# A nanobody against a ribbon-helix-helix protein

The target is a ribbon-helix-helix domain-containing protein from Alphaproteobacteria, and the sequence used may be just one domain of it.

Target sequence: MTRPTPIPDAGEANGAQAMRKRSVVIAGHRTSVSLETAFWAGLKEIAEQRGLSVNRLVETIDAARGTNLSSAIRVFVLQCYKGETAKN

The site is mostly helical. It combines nonpolar residues (L57, I61, F76) with charged ones (R50, R56, E59), and is bordered by loops at G51 to S53 and R65 to G66. The binder is a 125-residue nanobody, numbered sequentially along its chain rather than by an antibody scheme.

Starting binder: DVQLVESGGGLVQPGGSLRLSCAASGRTDSIAAIGWFRQAPGKAREFVVAIFSDGITLDAVSLEGRFTISRDNAKNTVYLQINSLRPEDTAVYYCASLSKDSEDDSDGDDLFDYWGQGTLVTVSS

Every structure and outcome here is a computed prediction, unchecked by experiment. In each round, a script makes changes to the parent, the best design so far.

## The CDR2 and CDR3 contact surfaces

Round 1 changes E to D at position 103 and S to F at position 106, both in CDR3, and predicted affinity falls sharply. In the parent, E103 makes a backbone hydrogen bond to target R56, while S106 only grazes target V25 and G28. The variant has no reliable pose. A shorter acid or a bulky ring could disturb the loop, but the two effects cannot be separated.

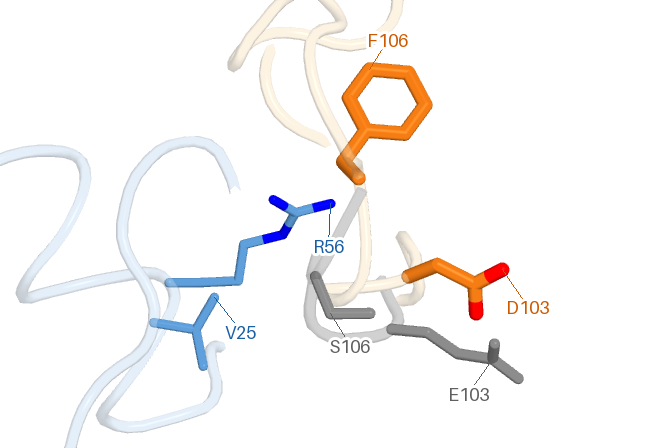
S to F at position 106 and E to D at position 103, overlaid on the parent's pose near target V25 and R56, with old side chains gray, new ones orange and target residues blue. In every panel, a dashed line is a polar contact in that particular model; only those that persist from model to model count as bonds in the text.

Round 2 changes F to L at position 52 in CDR2 and D to N at position 105 in CDR3. The pair is strongly disfavored by the calculation. Binder F52 rests against target R50, L52, L57 and F76, whereas D105 is peripheral. No dependable pose emerges, and the lost ring is the likelier, though unproven, cause.

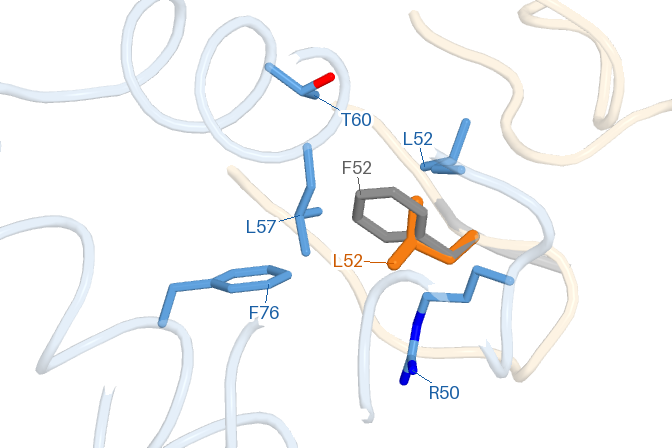
F to L at position 52, overlaid on the parent's pose among target R50, L52, L57, T60 and F76.

Round 3 changes G to P at position 55, D to E at position 59 and S to Q at position 102, and the variant ranks far lower. In the parent's CDR2, G55 makes a backbone hydrogen bond to target K87 and D59 brushes target A64. In CDR3, S102 hydrogen-bonds to target R56. Proline could strain CDR2 and glutamine could overshoot its partner, but the variant cannot be placed with confidence and neither idea is tested alone.

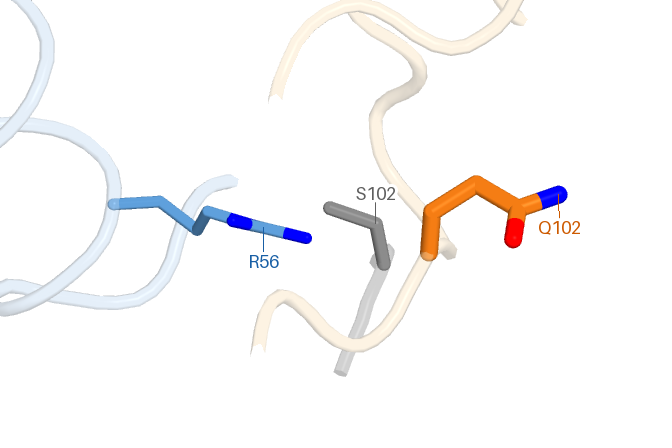
S to Q at position 102, overlaid on the parent's pose beside target R56.

In round 4, F to I at position 52 makes the modelled interaction much weaker. As with leucine, no trustworthy pose remains, and this time the change stands alone. Both replacements are hydrophobic, so the patch around target L52, L57 and F76 seems to need the size or flat face of a ring.

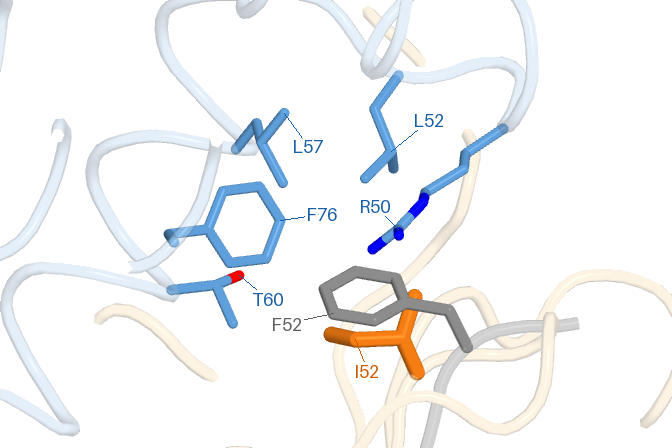
F to I at position 52, with target R50, L52, L57, T60 and F76.

Round 5 changes L to A at position 58, S to G at position 102 and D to S at position 107. The result is far inferior by the score. L58, in CDR2, nestles against target T60, I61, A64 and F76, a surface alanine is probably too short to cover. Glycine removes the hydroxyl at 102, while D107 in CDR3 has little contact to lose. The variant's pose is unresolved, and no single change can be blamed.

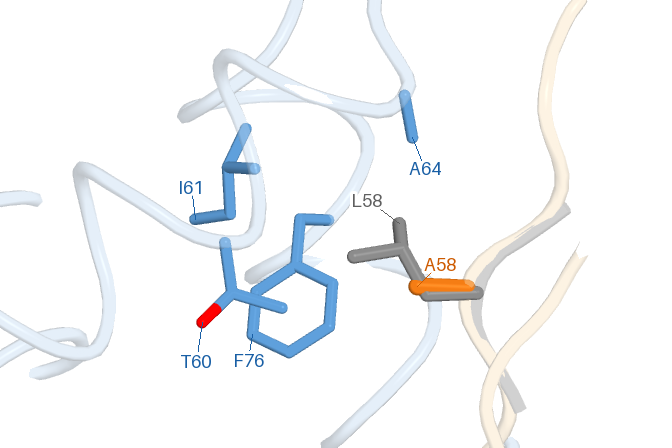
L to A at position 58, overlaid on the parent's pose against target T60, I61, A64 and F76.

With L to H at position 98 in round 6, predicted affinity drops steeply. L98, at the base of CDR3, lies against target L52, and the histidine variant finds no convincing pose. A rigid ring may fit badly in space that suits a more flexible chain.

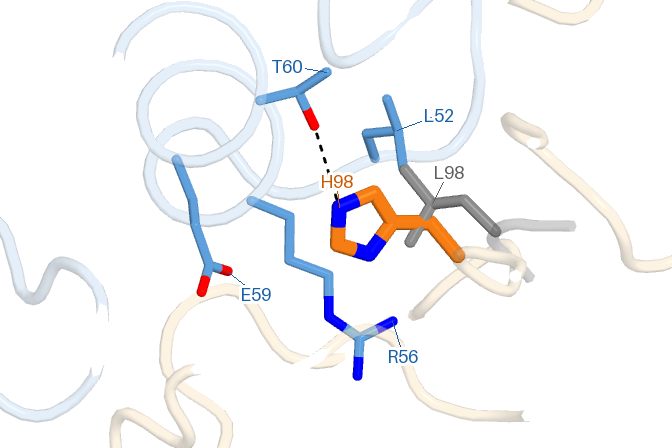
L to H at position 98, with target L52, R56, E59 and T60.

Round 7 changes G to L at position 55 and L to R at position 98, and the design ranks lower. Binder L55 loses the backbone bond to target K87. R98 trades contact with target L52 for contact with target R56, bringing positive charges together. Repulsion is plausible, although position 55 may contribute too. The starting design remains the parent.

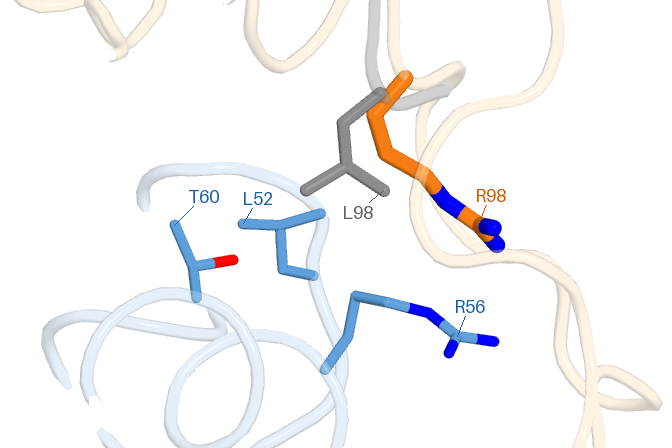
L to R at position 98, with target L52, R56 and T60.

## The edge of CDR2 and the length of CDR3

Round 8 changes I to F at position 56 and D to S at position 107, and the modelled interaction gets stronger. Binder I56 contacts target C80 and G83, while F56 spreads across R50, F76, Q79 and C80. S107 makes no lasting contact, and binder L111 leaves target R56. The ring's wider coverage is the natural explanation, though it is not isolated. Both changes are carried forward.

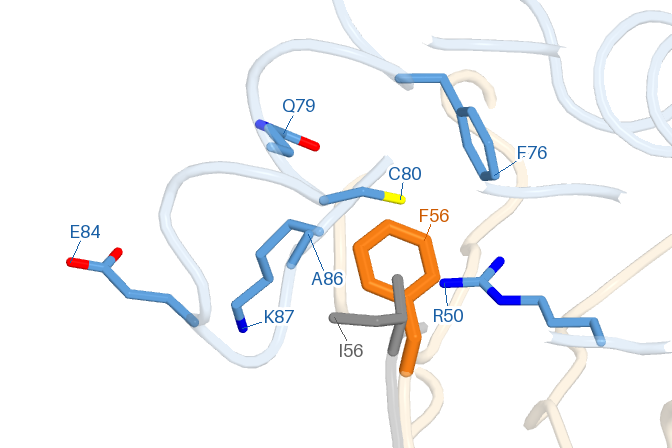
I to F at position 56, with target residues including R50, F76, Q79 and C80.

In round 9, D to P at position 109 is favored by the calculation. This CDR3 aspartate only skims target A27, and the proline has no stable contact, so contacts do not explain the gain. Proline may stiffen the loop, or shedding a charge may help. The variant becomes the parent.

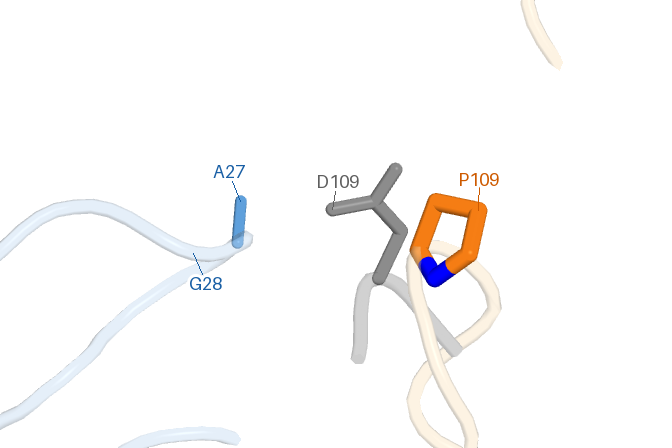
D to P at position 109, near target A27 and G28.

Round 10 changes F to K at position 56, D to Q at position 59 and S to D at position 107, and predicted affinity falls a long way. Binder K56 retains contact with target R50 but gives up F76, Q79 and C80. Positions 59 and 107 stay marginal, and binder D113 loses a salt bridge that the parent makes to target R56. A cation replacing a ring next to an arginine is a likely, but not isolated, cause.

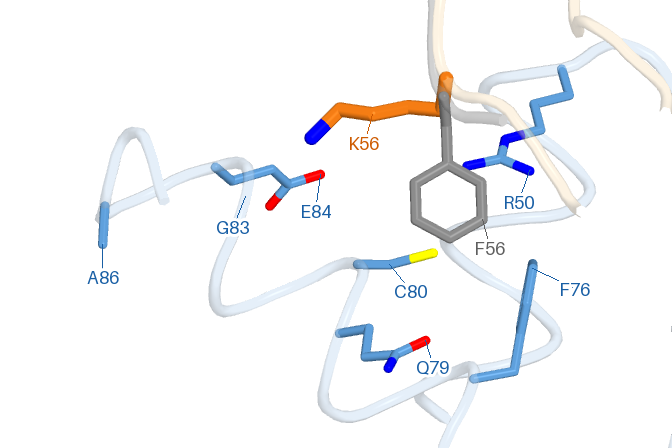
F to K at position 56, with target residues including R50, F76, Q79 and C80.

Round 11 changes I to T at position 34, L to Q at position 98 and D to N at position 101. The variant is superior by the score. Position 34, in CDR1, has no regular target contact either way, and N101 in CDR3 preserves the backbone bond to target G51. Q98 still lies against target L52 and adds a hydrogen bond to T60. Being both flexible and neutral, glutamine may fit where histidine and arginine do not.

Elsewhere, binder D105 gains backbone bonds to target S53 and R56, and binder L58 picks up target I61. Binder D104 releases target S53 and N55, and L111 loses a backbone bond to target R56. Credit belongs to the set, and all three changes pass into the new parent.

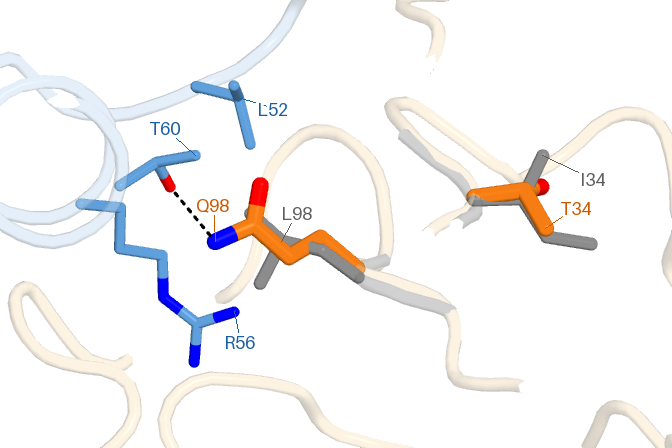
L to Q at position 98 and I to T at position 34, with target L52, R56 and T60.

## CDR3 along the R56 helix

In round 12, G to F at position 108 weakens the modelled interaction. Binder G108 lightly touches target A27 and E59, and F108 merely brushes R56. Meanwhile, backbone bonds disappear between binder D104 and target R56, and between binder D105 and target S53 and R56. Glycine may permit a loop shape that phenylalanine cannot adopt.

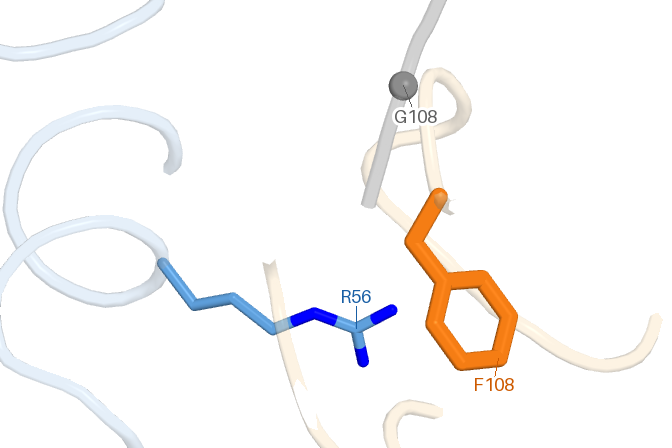
G to F at position 108 near target R56, with the parent overlaid on the variant's pose.

Round 13, L to G at position 111, ranks lower than the parent. Binder L111 leans on target E59, whereas G111 makes a backbone bond to target R56. Binder D105 again loses its backbone bonds, and K100 leaves target G51. The leucine may brace CDR3, a role the new hydrogen bond apparently cannot replace.

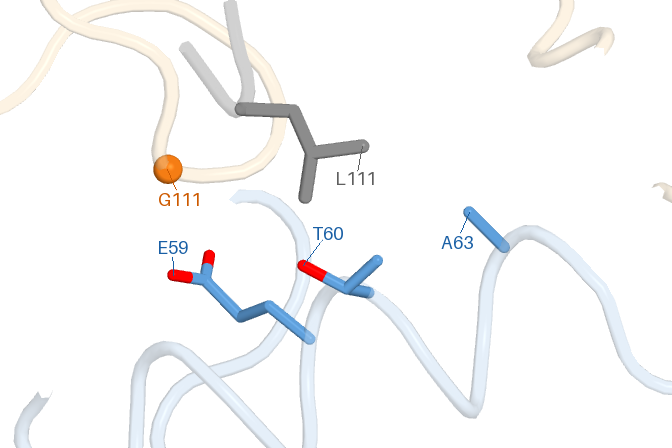
L to G at position 111, with target E59, T60 and A63.

Round 14 changes D to G at position 54 and S to K at position 107, and is heavily disfavored by the calculation. D54, in CDR2, forms a salt bridge with target R50, while G54 only grazes target K87. K107 loses the backbone bond that S107 now makes to target E59. Binder F56 also leaves target R50, and D105 and S106 lose backbone bonds to target S53 and R56, respectively. Both loops suffer, so either change could be responsible.

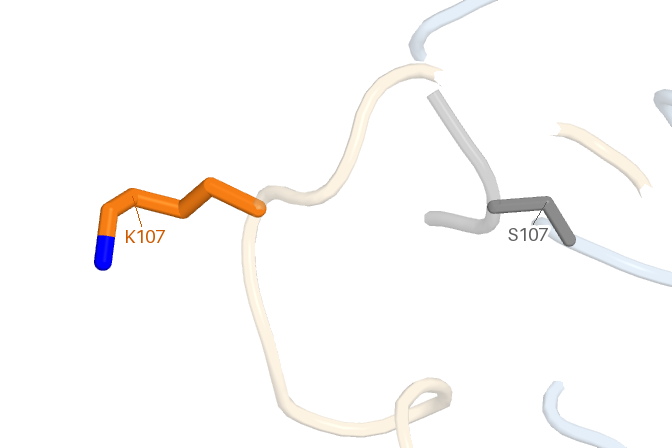
S to K at position 107, with the parent overlaid on the variant's pose and no target residue near enough to draw.

## Positions around the central patch

Round 15 changes S to A at position 53 in CDR2 and F to L at position 112 in CDR3, and predicted affinity falls greatly. The old residues have only glancing contacts, with target R50 and T60 respectively, and these vanish. Binder D54 also packs less against target R50, K100 leaves target G51, and D104 loses its bond to target R56. One or both positions may support the loops from behind.

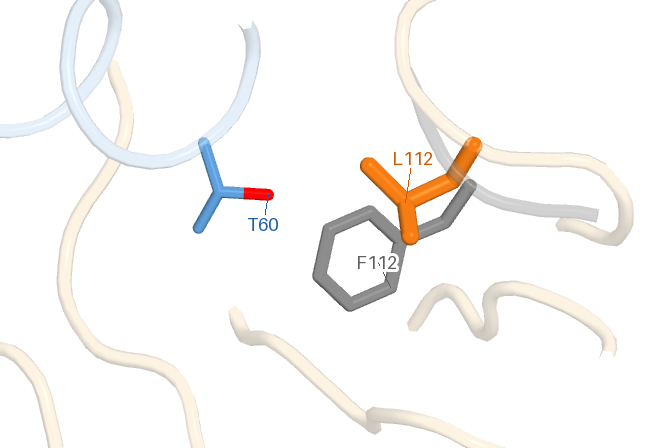
F to L at position 112, near target T60.

In round 16, D to H at position 59 leaves the ranking essentially unchanged. Either residue sits at the fringe of target A64, which may explain the tolerance. Binder L58 loses target I61 and K100 loses target G51 without evident cost. The parent is retained.

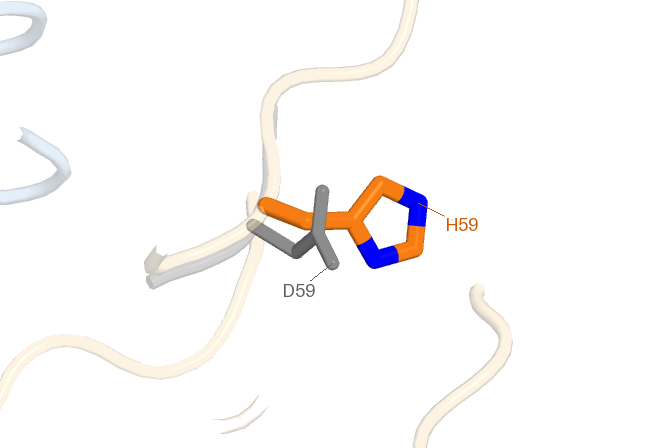
D to H at position 59, with no target residue near enough to draw.

Round 17, L to E at position 58, is markedly inferior by the score. The binder leaves its pose: instead of covering target T60, I61, A64 and F76, E58 hydrogen-bonds to the backbone of target A27 and G28, close to the like charge of target E59. Burying a carboxylate on the original, largely nonpolar patch is probably too costly.

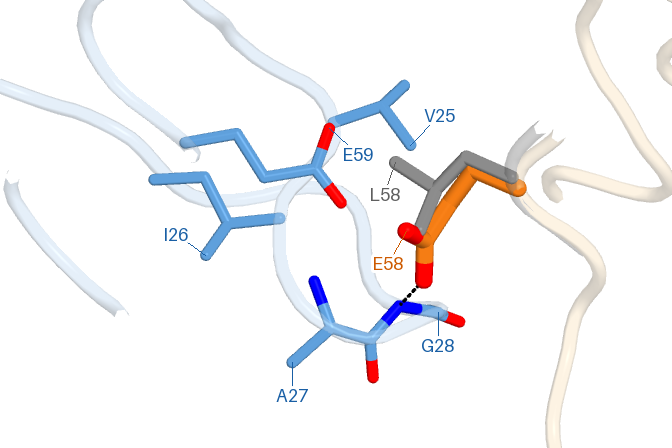
L to E at position 58 near target A27, G28 and E59, with the parent overlaid on the variant's pose.

With S to L at position 99 in round 18, predicted affinity holds about level. Both CDR3 residues make only faint contact with target G51, L52 and R56, so the added bulk seems to find nothing to grip. The parent stays.

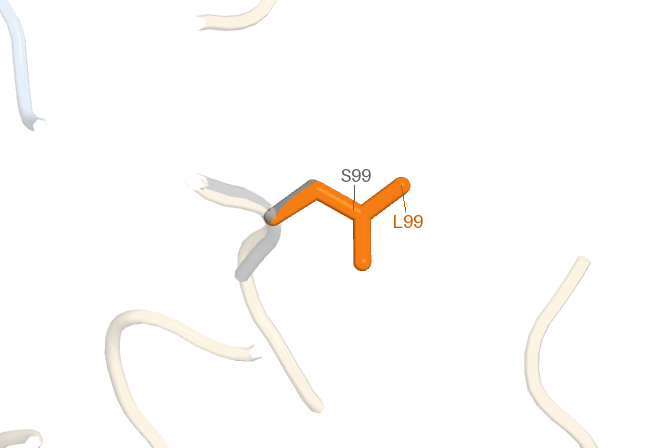
S to L at position 99, with no target residue near enough to draw.

## The whole interface

The best design is the one from round 11, which carries T34, F56, Q98, N101, S107 and P109. It ranks far higher than the start, and its interface is predicted with confidence.

Final binder: DVQLVESGGGLVQPGGSLRLSCAASGRTDSIAATGWFRQAPGKAREFVVAIFSDGFTLDAVSLEGRFTISRDNAKNTVYLQINSLRPEDTAVYYCASQSKNSEDDSSGPDLFDYWGQGTLVTVSS

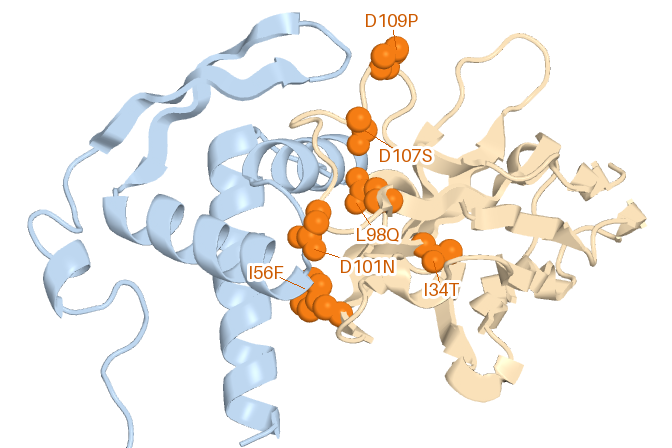
The final complex, with the target pale blue, the binder pale orange and side chains that differ from the start as orange spheres.

The predictions favor a hydrophobic center built from CDR2. Binder position 52 suits phenylalanine against target R50, L52 and L57, and position 58 suits leucine against target T60, I61, A64 and F76. These have the clearest support, from single changes. Combined changes point to a ring at 56, reaching target F76, Q79 and C80, and an acid at 54 for target R50. Framework F47 and V61 cover target A63 to G66, though neither is varied.

In CDR3, the predictions favor a flexible, neutral residue at 98 between target L52 and T60, with glycine at 108, proline at 109 and leucine at 111. These probably help present binder residues 101 to 107 for hydrogen bonds, mostly through backbone, to target G51, S53, R56 and E59, while binder D113 pairs with target R56.

They argue against aliphatic replacements at 52, an acid at 58, histidine at 98, bulk at 108 and glycine at 111. Less certainly, they also discourage positive charges beside target R50 or R56, and trimming binder S53 and F112 together. Binder positions 59 and 99 appear more forgiving.